Designing a minibinder against a NERD domain-containing protein

Target, a NERD domain-containing protein from Bacillaceae: MPYKPRTKSRGLQVLHALDKRKKLTNKEKQHYFNLNKGYEGEALFDHFTAKLKCECFILNDLLLETNNTSFQIDCLIITGDKFYIYEVKNYEGDYHYQSDKLFKKPRLEIINPLHQLSRSESLLRQLLLTLGFIPQIDASVVFINPSFTLYQAPLDKPFSFSNPSKSIHEKFK

Starting binder, 68 residues: MNLSSYPALVLTLVLQSVKQEPKNGEDPEETKKIAMRAYDGLVKLLKRNGDKEEVKKAKKEIKKFLKQ

The site centers on the target's strand residues Phe57, Leu59, Leu62, Leu63, Leu64, Ile78 and Phe83. Helical Leu127, Leu128 and Leu131 and the loop residue Phe133 extend this hydrophobic surface, while a more polar stretch runs from Tyr3 to Arg10. The binder lays its first helix across the site, and a loop and its second helix meet the polar stretch.

Every structure and binding effect described here is predicted by computation, and none is measured. Each variant is made from and compared with the incumbent, the best design so far.

1. Q: How do Y6T and L13W, both in the first helix, affect the design?

A: They bring a large predicted loss. In the incumbent, Tyr6 rests against the target's Ile78, Phe83 and Phe133, and Leu13 against its Leu59 and Leu64. The variant cannot be placed reliably. Threonine may leave a gap and tryptophan may crowd the strands, but their effects cannot be separated.

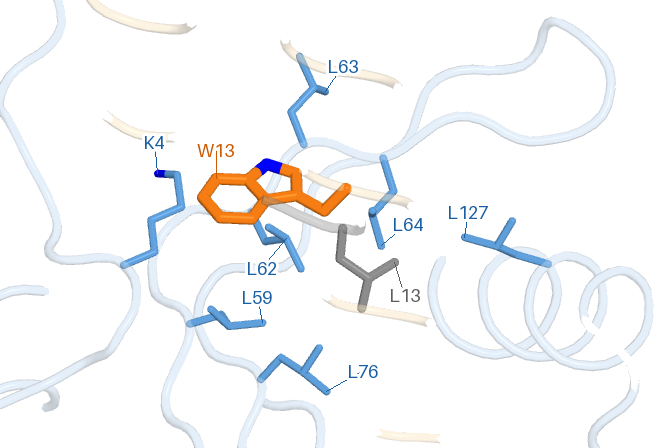
L13W is shown with the old side chain in gray, the new in orange, and target residues including Leu59 and Leu64 in blue. The close-ups each come from a single predicted structure, whose polar contacts are dashed; the text goes by what most predictions agree on, which may be fewer bonds.

2. Q: What does Q16P do in the first helix?

A: This variant is far inferior by the score. Binder Gln16 touches target Leu64 and hydrogen-bonds to the backbone of Glu65; with proline, no dependable binding arrangement emerges. Proline cannot donate that bond and tends to distort helices, either of which could explain the result.

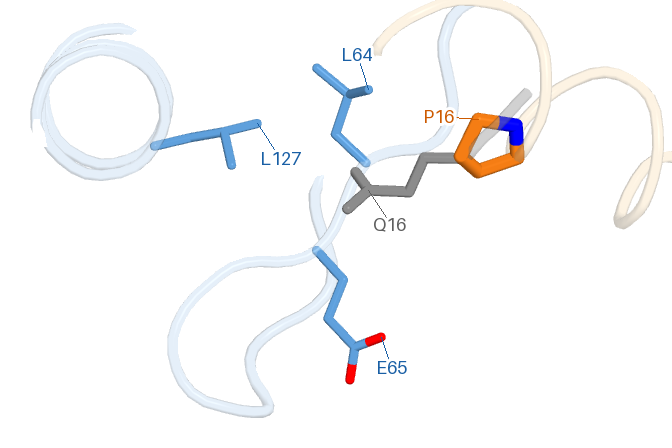
Q16P is shown beside target Leu64, Glu65 and Leu127.

3. Q: What follows from G25S in the loop between the helices?

A: The prediction is about level, and the incumbent stays. Binder Gly25 makes a backbone-to-backbone hydrogen bond with target Arg10, whereas serine holds no lasting contact. Binder Gln20 also loses its bond to target Leu63, and binder Glu26 leaves target Ser9. These particular contacts appear dispensable.

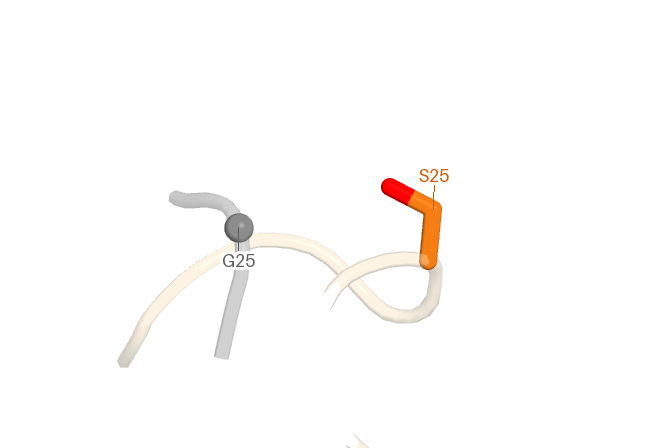
G25S is shown with the old binder overlaid on the new pose and no target residue near enough to draw.

4. Q: How does the first helix respond to S17M with N24F?

A: A large predicted loss results. Binder Ser17 fits against target Leu62 and Leu63 and hydrogen-bonds to the latter's backbone, while binder Asn24 only grazes Leu63. The variant has no trustworthy pose. Methionine may be too long for serine's place, although N24F could also contribute.

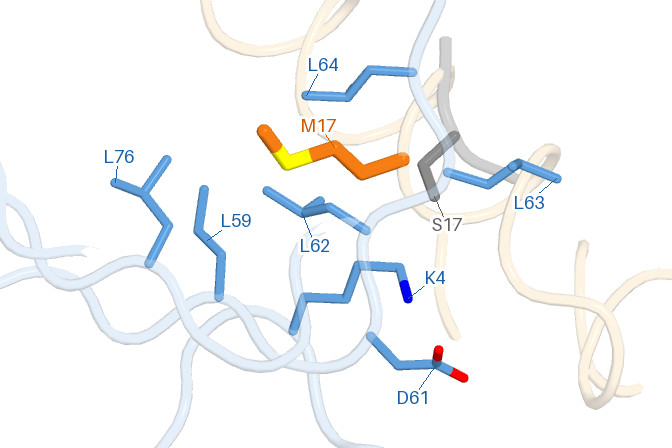
S17M is shown near target Leu62, Leu63 and Leu64, with the variant overlaid on the earlier design's pose.

5. Q: What comes of P7A, early in the first helix?

A: It gives a predicted gain and becomes the incumbent. Both proline and alanine merely brush target Phe57, so the benefit may come from alanine's greater preference for a helix. Contacts shift elsewhere: binder Leu42 gains target Phe57, Ser17 gains target Lys4, and Glu26 bonds to the backbone of target Arg10. Some other contacts with the target's Tyr3 and Lys4 disappear.

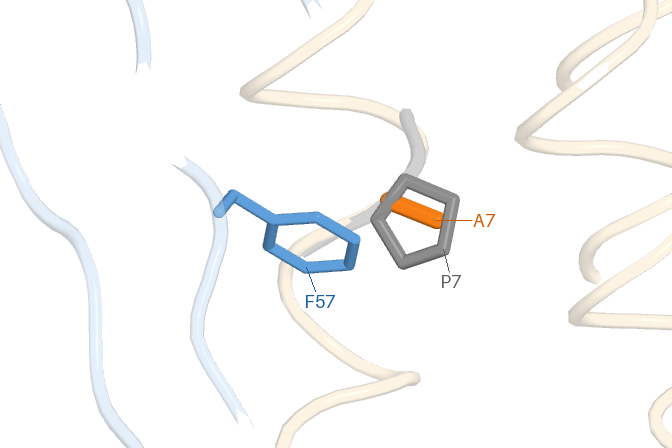
P7A is shown beside target Phe57.

6. Q: What is the effect of N2S near the binder's amino terminus and N49Y in its second helix?

A: Little changes by the score, so neither is kept. Position 2 has no stable target contact in either form. Binder Tyr49 adds a hydrogen bond to target Glu55 that asparagine lacks, perhaps worth little because water competes for such bonds.

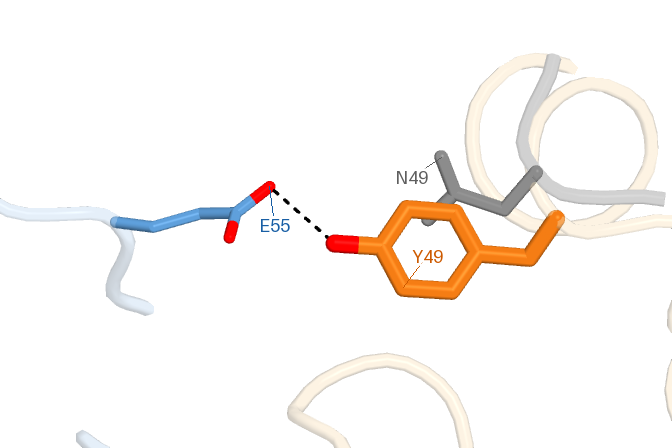
N49Y is shown beside target Glu55.

7. Q: How do L3N in the first helix and L42E in the second fare?

A: The pair is far inferior by the score. Binder Leu3 lies against target Glu55, Cys56, Phe57, Ile78 and Thr79, and binder Leu42 against target Tyr3 and Phe57. With both replaced, the binder's placement is uncertain. Polar or charged groups probably suit these largely nonpolar contacts poorly, but neither change is tested alone.

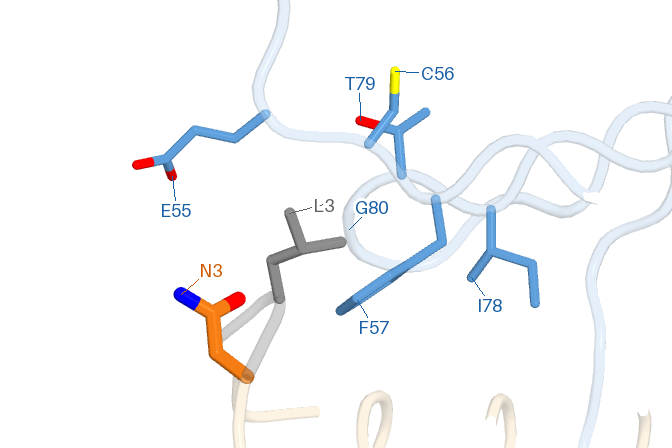
L3N is shown among target residues including Glu55, Phe57, Ile78 and Thr79.

8. Q: What happens with Q20G, late in the first helix?

A: The result is a predicted loss. Binder Gln20 leans on target Leu63, which glycine hardly reaches. Binder Glu26 also loses contacts with target Ser9 and Arg10, and binder Ile34 leaves target Pro5. Reduced packing and a more flexible helix are both plausible causes.

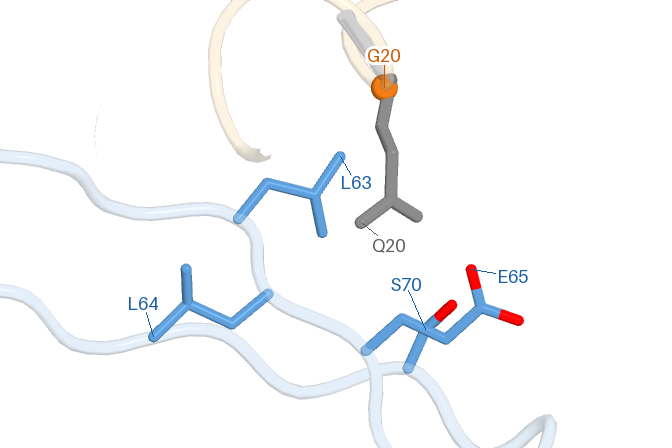
Q20G is shown with target Leu63, Leu64, Glu65 and Ser70.

9. Q: Where do V10Y and S17L, both in the first helix, leave the design?

A: They leave it far inferior by the score. Binder Val10 sits on target Phe57 and Leu59, and binder Ser17 on target Lys4, Leu62 and Leu63. No convincing complex is modelled for the variant. Both changes add bulk to the contact face, so either might obstruct it.

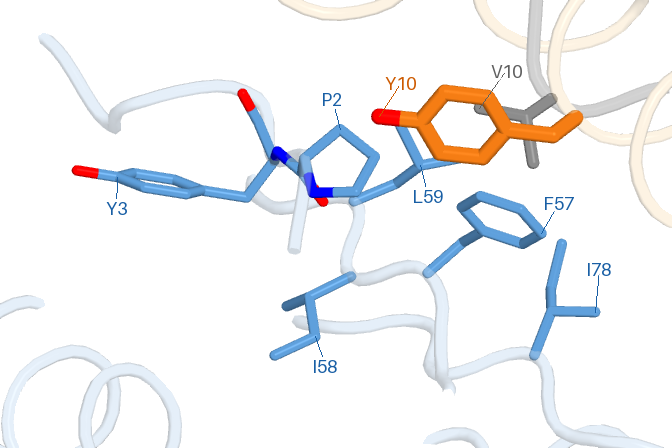
V10Y is shown with target residues including Tyr3, Phe57 and Leu59.

10. Q: What does S17L do alone?

A: It is enough for a large predicted loss, again without a reliable pose. Leucine lacks serine's hydroxyl and probably cannot fit so close to the backbone of target Leu63, where serine hydrogen-bonds. The previous variant therefore says little about V10Y.

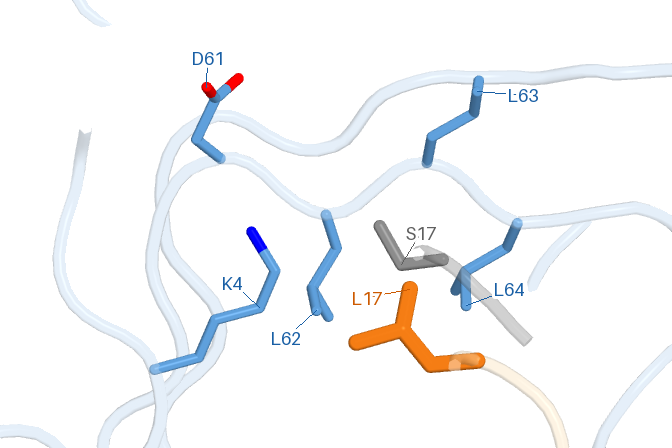
S17L is shown with target residues including Lys4, Leu62 and Leu63.

11. Q: What results from M1Q at the amino terminus and E26M in the connecting loop?

A: The variant is superior by the score, and both changes carry forward. Position 1 only skims target Gly80, before and after. Binder Glu26 contacts target Ser9 and Arg10, whereas Met26 settles on target Thr7. Elsewhere, binder Val10 gains target Tyr3 and Val18 gains target Lys4, while binder Glu21 loses its salt bridge to that lysine and nears target Asp61. Removing a negative charge from the loop may help, but these mixed shifts do not establish a cause.

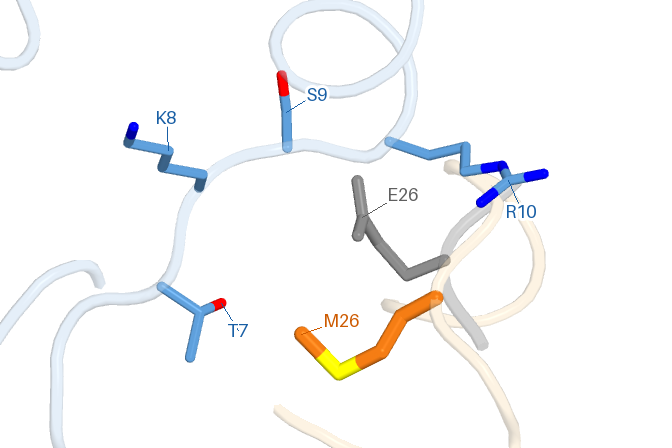
E26M is shown beside target Thr7, Lys8, Ser9 and Arg10.

12. Q: How do A8V and P22I, both in the first helix, compare with the incumbent?

A: A predicted gain makes this variant the new incumbent. Neither position steadily touches the target, before or after. Binder Glu21 regains its salt bridge with target Lys4, and Met26 moves from target Thr7 to Ser9 and Arg10, while binder Val18 and Gln20 give up contacts. The benefit seems indirect, possibly because replacing proline changes the helix end, though A8V may matter too.

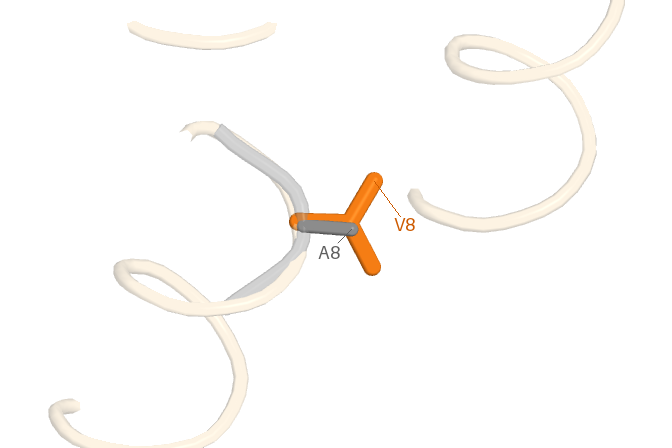
A8V is shown with no target residue close enough to draw.

13. Q: What do L3V and L9A do in the first helix?

A: The score is essentially unchanged, and the incumbent stands. Binder Val3 keeps leucine's partners except target Cys56. Binder Ala9 retains target Phe133 but gives up Phe83, Leu128 and Leu131, while binder Leu13 gains target Leu127. Smaller nonpolar side chains appear tolerable here.

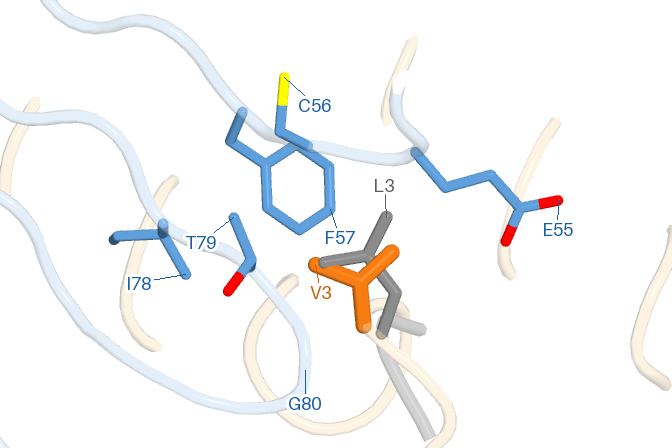
L3V is shown with target residues including Cys56, Phe57 and Ile78.

14. Q: What follows from Q20W and E21S, late in the first helix?

A: They roughly tie with the incumbent and are not adopted. Binder Trp20 keeps target Leu63 and adds Glu65. At binder position 21, serine gives up the salt bridge with target Lys4 and most contact with Leu63, but removes a like charge near target Asp61. These effects may offset one another.

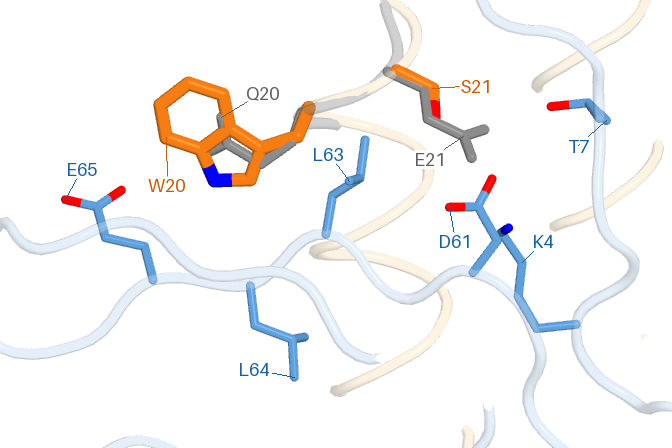
Q20W and E21S are shown with target residues including Lys4, Asp61, Leu63 and Glu65.

15. Q: How does the design fare with L9F and S17N in the first helix?

A: It is inferior by the score. Binder Phe9 trades target Phe83 for Ile78. Binder Asn17 keeps the hydrogen bond to target Leu63 but no longer packs against it. Binder Tyr6, Thr12 and Leu13 lose target Phe57, Leu131 and Leu59, respectively, suggesting that one or both larger side chains displace the helix.

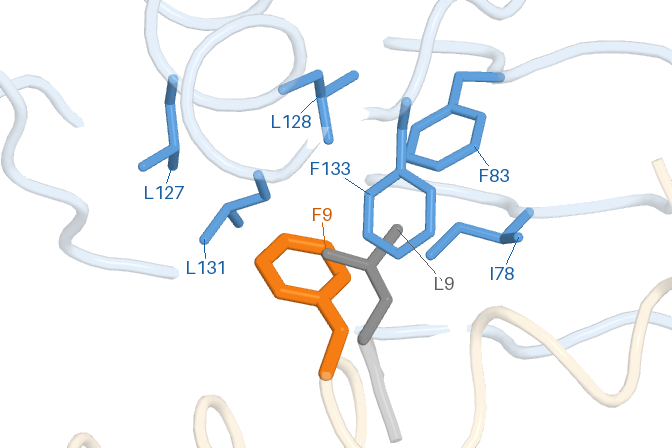
L9F is shown among target residues including Ile78, Phe83, Leu131 and Phe133.

16. Q: What comes of V10T in the first helix and L45I in the second?

A: There is no clear predicted gain or loss, so the incumbent remains. Binder Thr10 keeps target Phe57 and Leu59, probably because threonine resembles valine in shape. Binder Ile45 touches target Phe57 as leucine does, and that ring exchanges binder Tyr6 for Ala7 as a partner.

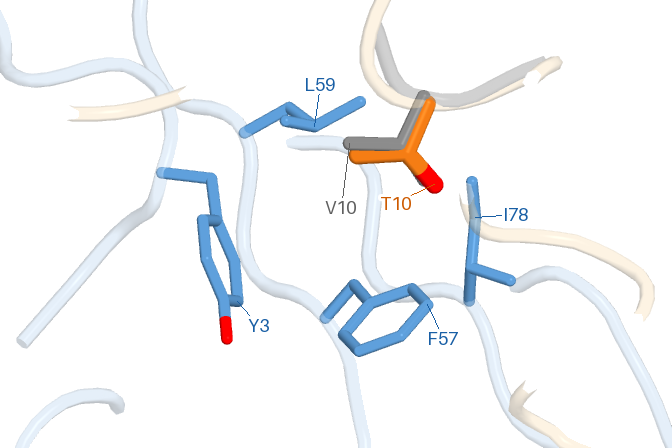
V10T is shown with target Tyr3, Phe57, Leu59 and Ile78.

17. Q: What is the effect of Q1N at the amino terminus and L45Y in the second helix?

A: The variant is about equal by the score and is not kept. Position 1 still scarcely reaches target Gly80, and binder Tyr45 preserves leucine's contact with target Phe57. Binder Ala7 again replaces Tyr6 against that ring, and binder Ile34 gains target Lys4. Position 45 seems to accept varied hydrophobic shapes.

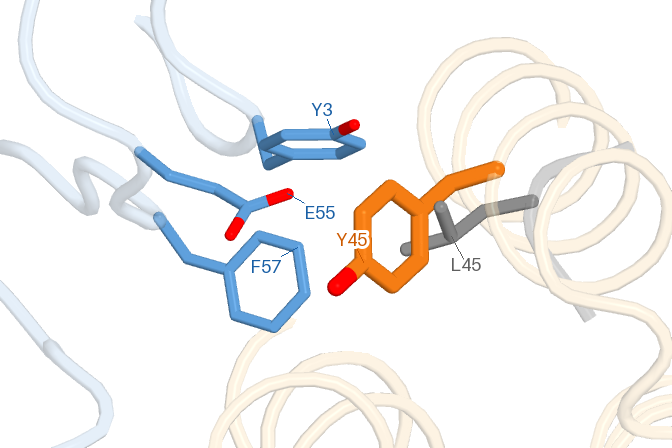
L45Y is shown beside target Tyr3, Glu55 and Phe57.

The best design overall carries M1Q, P7A, A8V, P22I and E26M. It is far superior to the start by the score, and its interface is predicted with confidence.

Final binder: QNLSSYAVLVLTLVLQSVKQEIKNGMDPEETKKIAMRAYDGLVKLLKRNGDKEEVKKAKKEIKKFLKQ

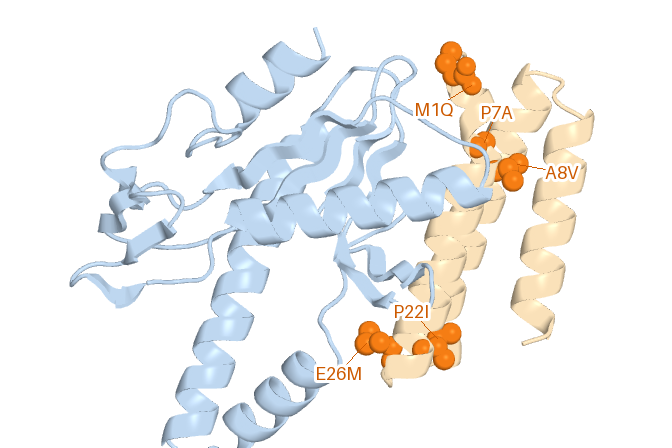
The final complex is shown with the target in pale blue, the binder in pale orange, and side chains that differ from the start as orange spheres.

The predictions favor a helix with a closely fitting, mostly hydrophobic face. Binder Leu3, Tyr6, Leu9, Val10 and Leu13 cover the target surface around Phe57, Leu59, Leu64, Ile78, Phe83 and Phe133, and binder Leu42 and Leu45 add nonpolar packing on target Phe57. Within paired changes, Val3, Ala9, Thr10 and Ile45 or Tyr45 are tolerated in the binder.

Along the target's Leu62 to Glu65 strand, the predictions favor binder Gln16 and a small Ser17, both hydrogen-bonding to backbone, plus a side chain at position 20 long enough to reach target Leu63. They also favor the variants that replace the first helix's prolines and the one that pairs Met26 with Gln1.

The clearest things to avoid in the binder are proline at 16, bulk at 17 and glycine at 20. On the evidence of pairs only, the predictions also disfavor shrinking Tyr6 while enlarging Leu13, and making both Leu3 and Leu42 polar.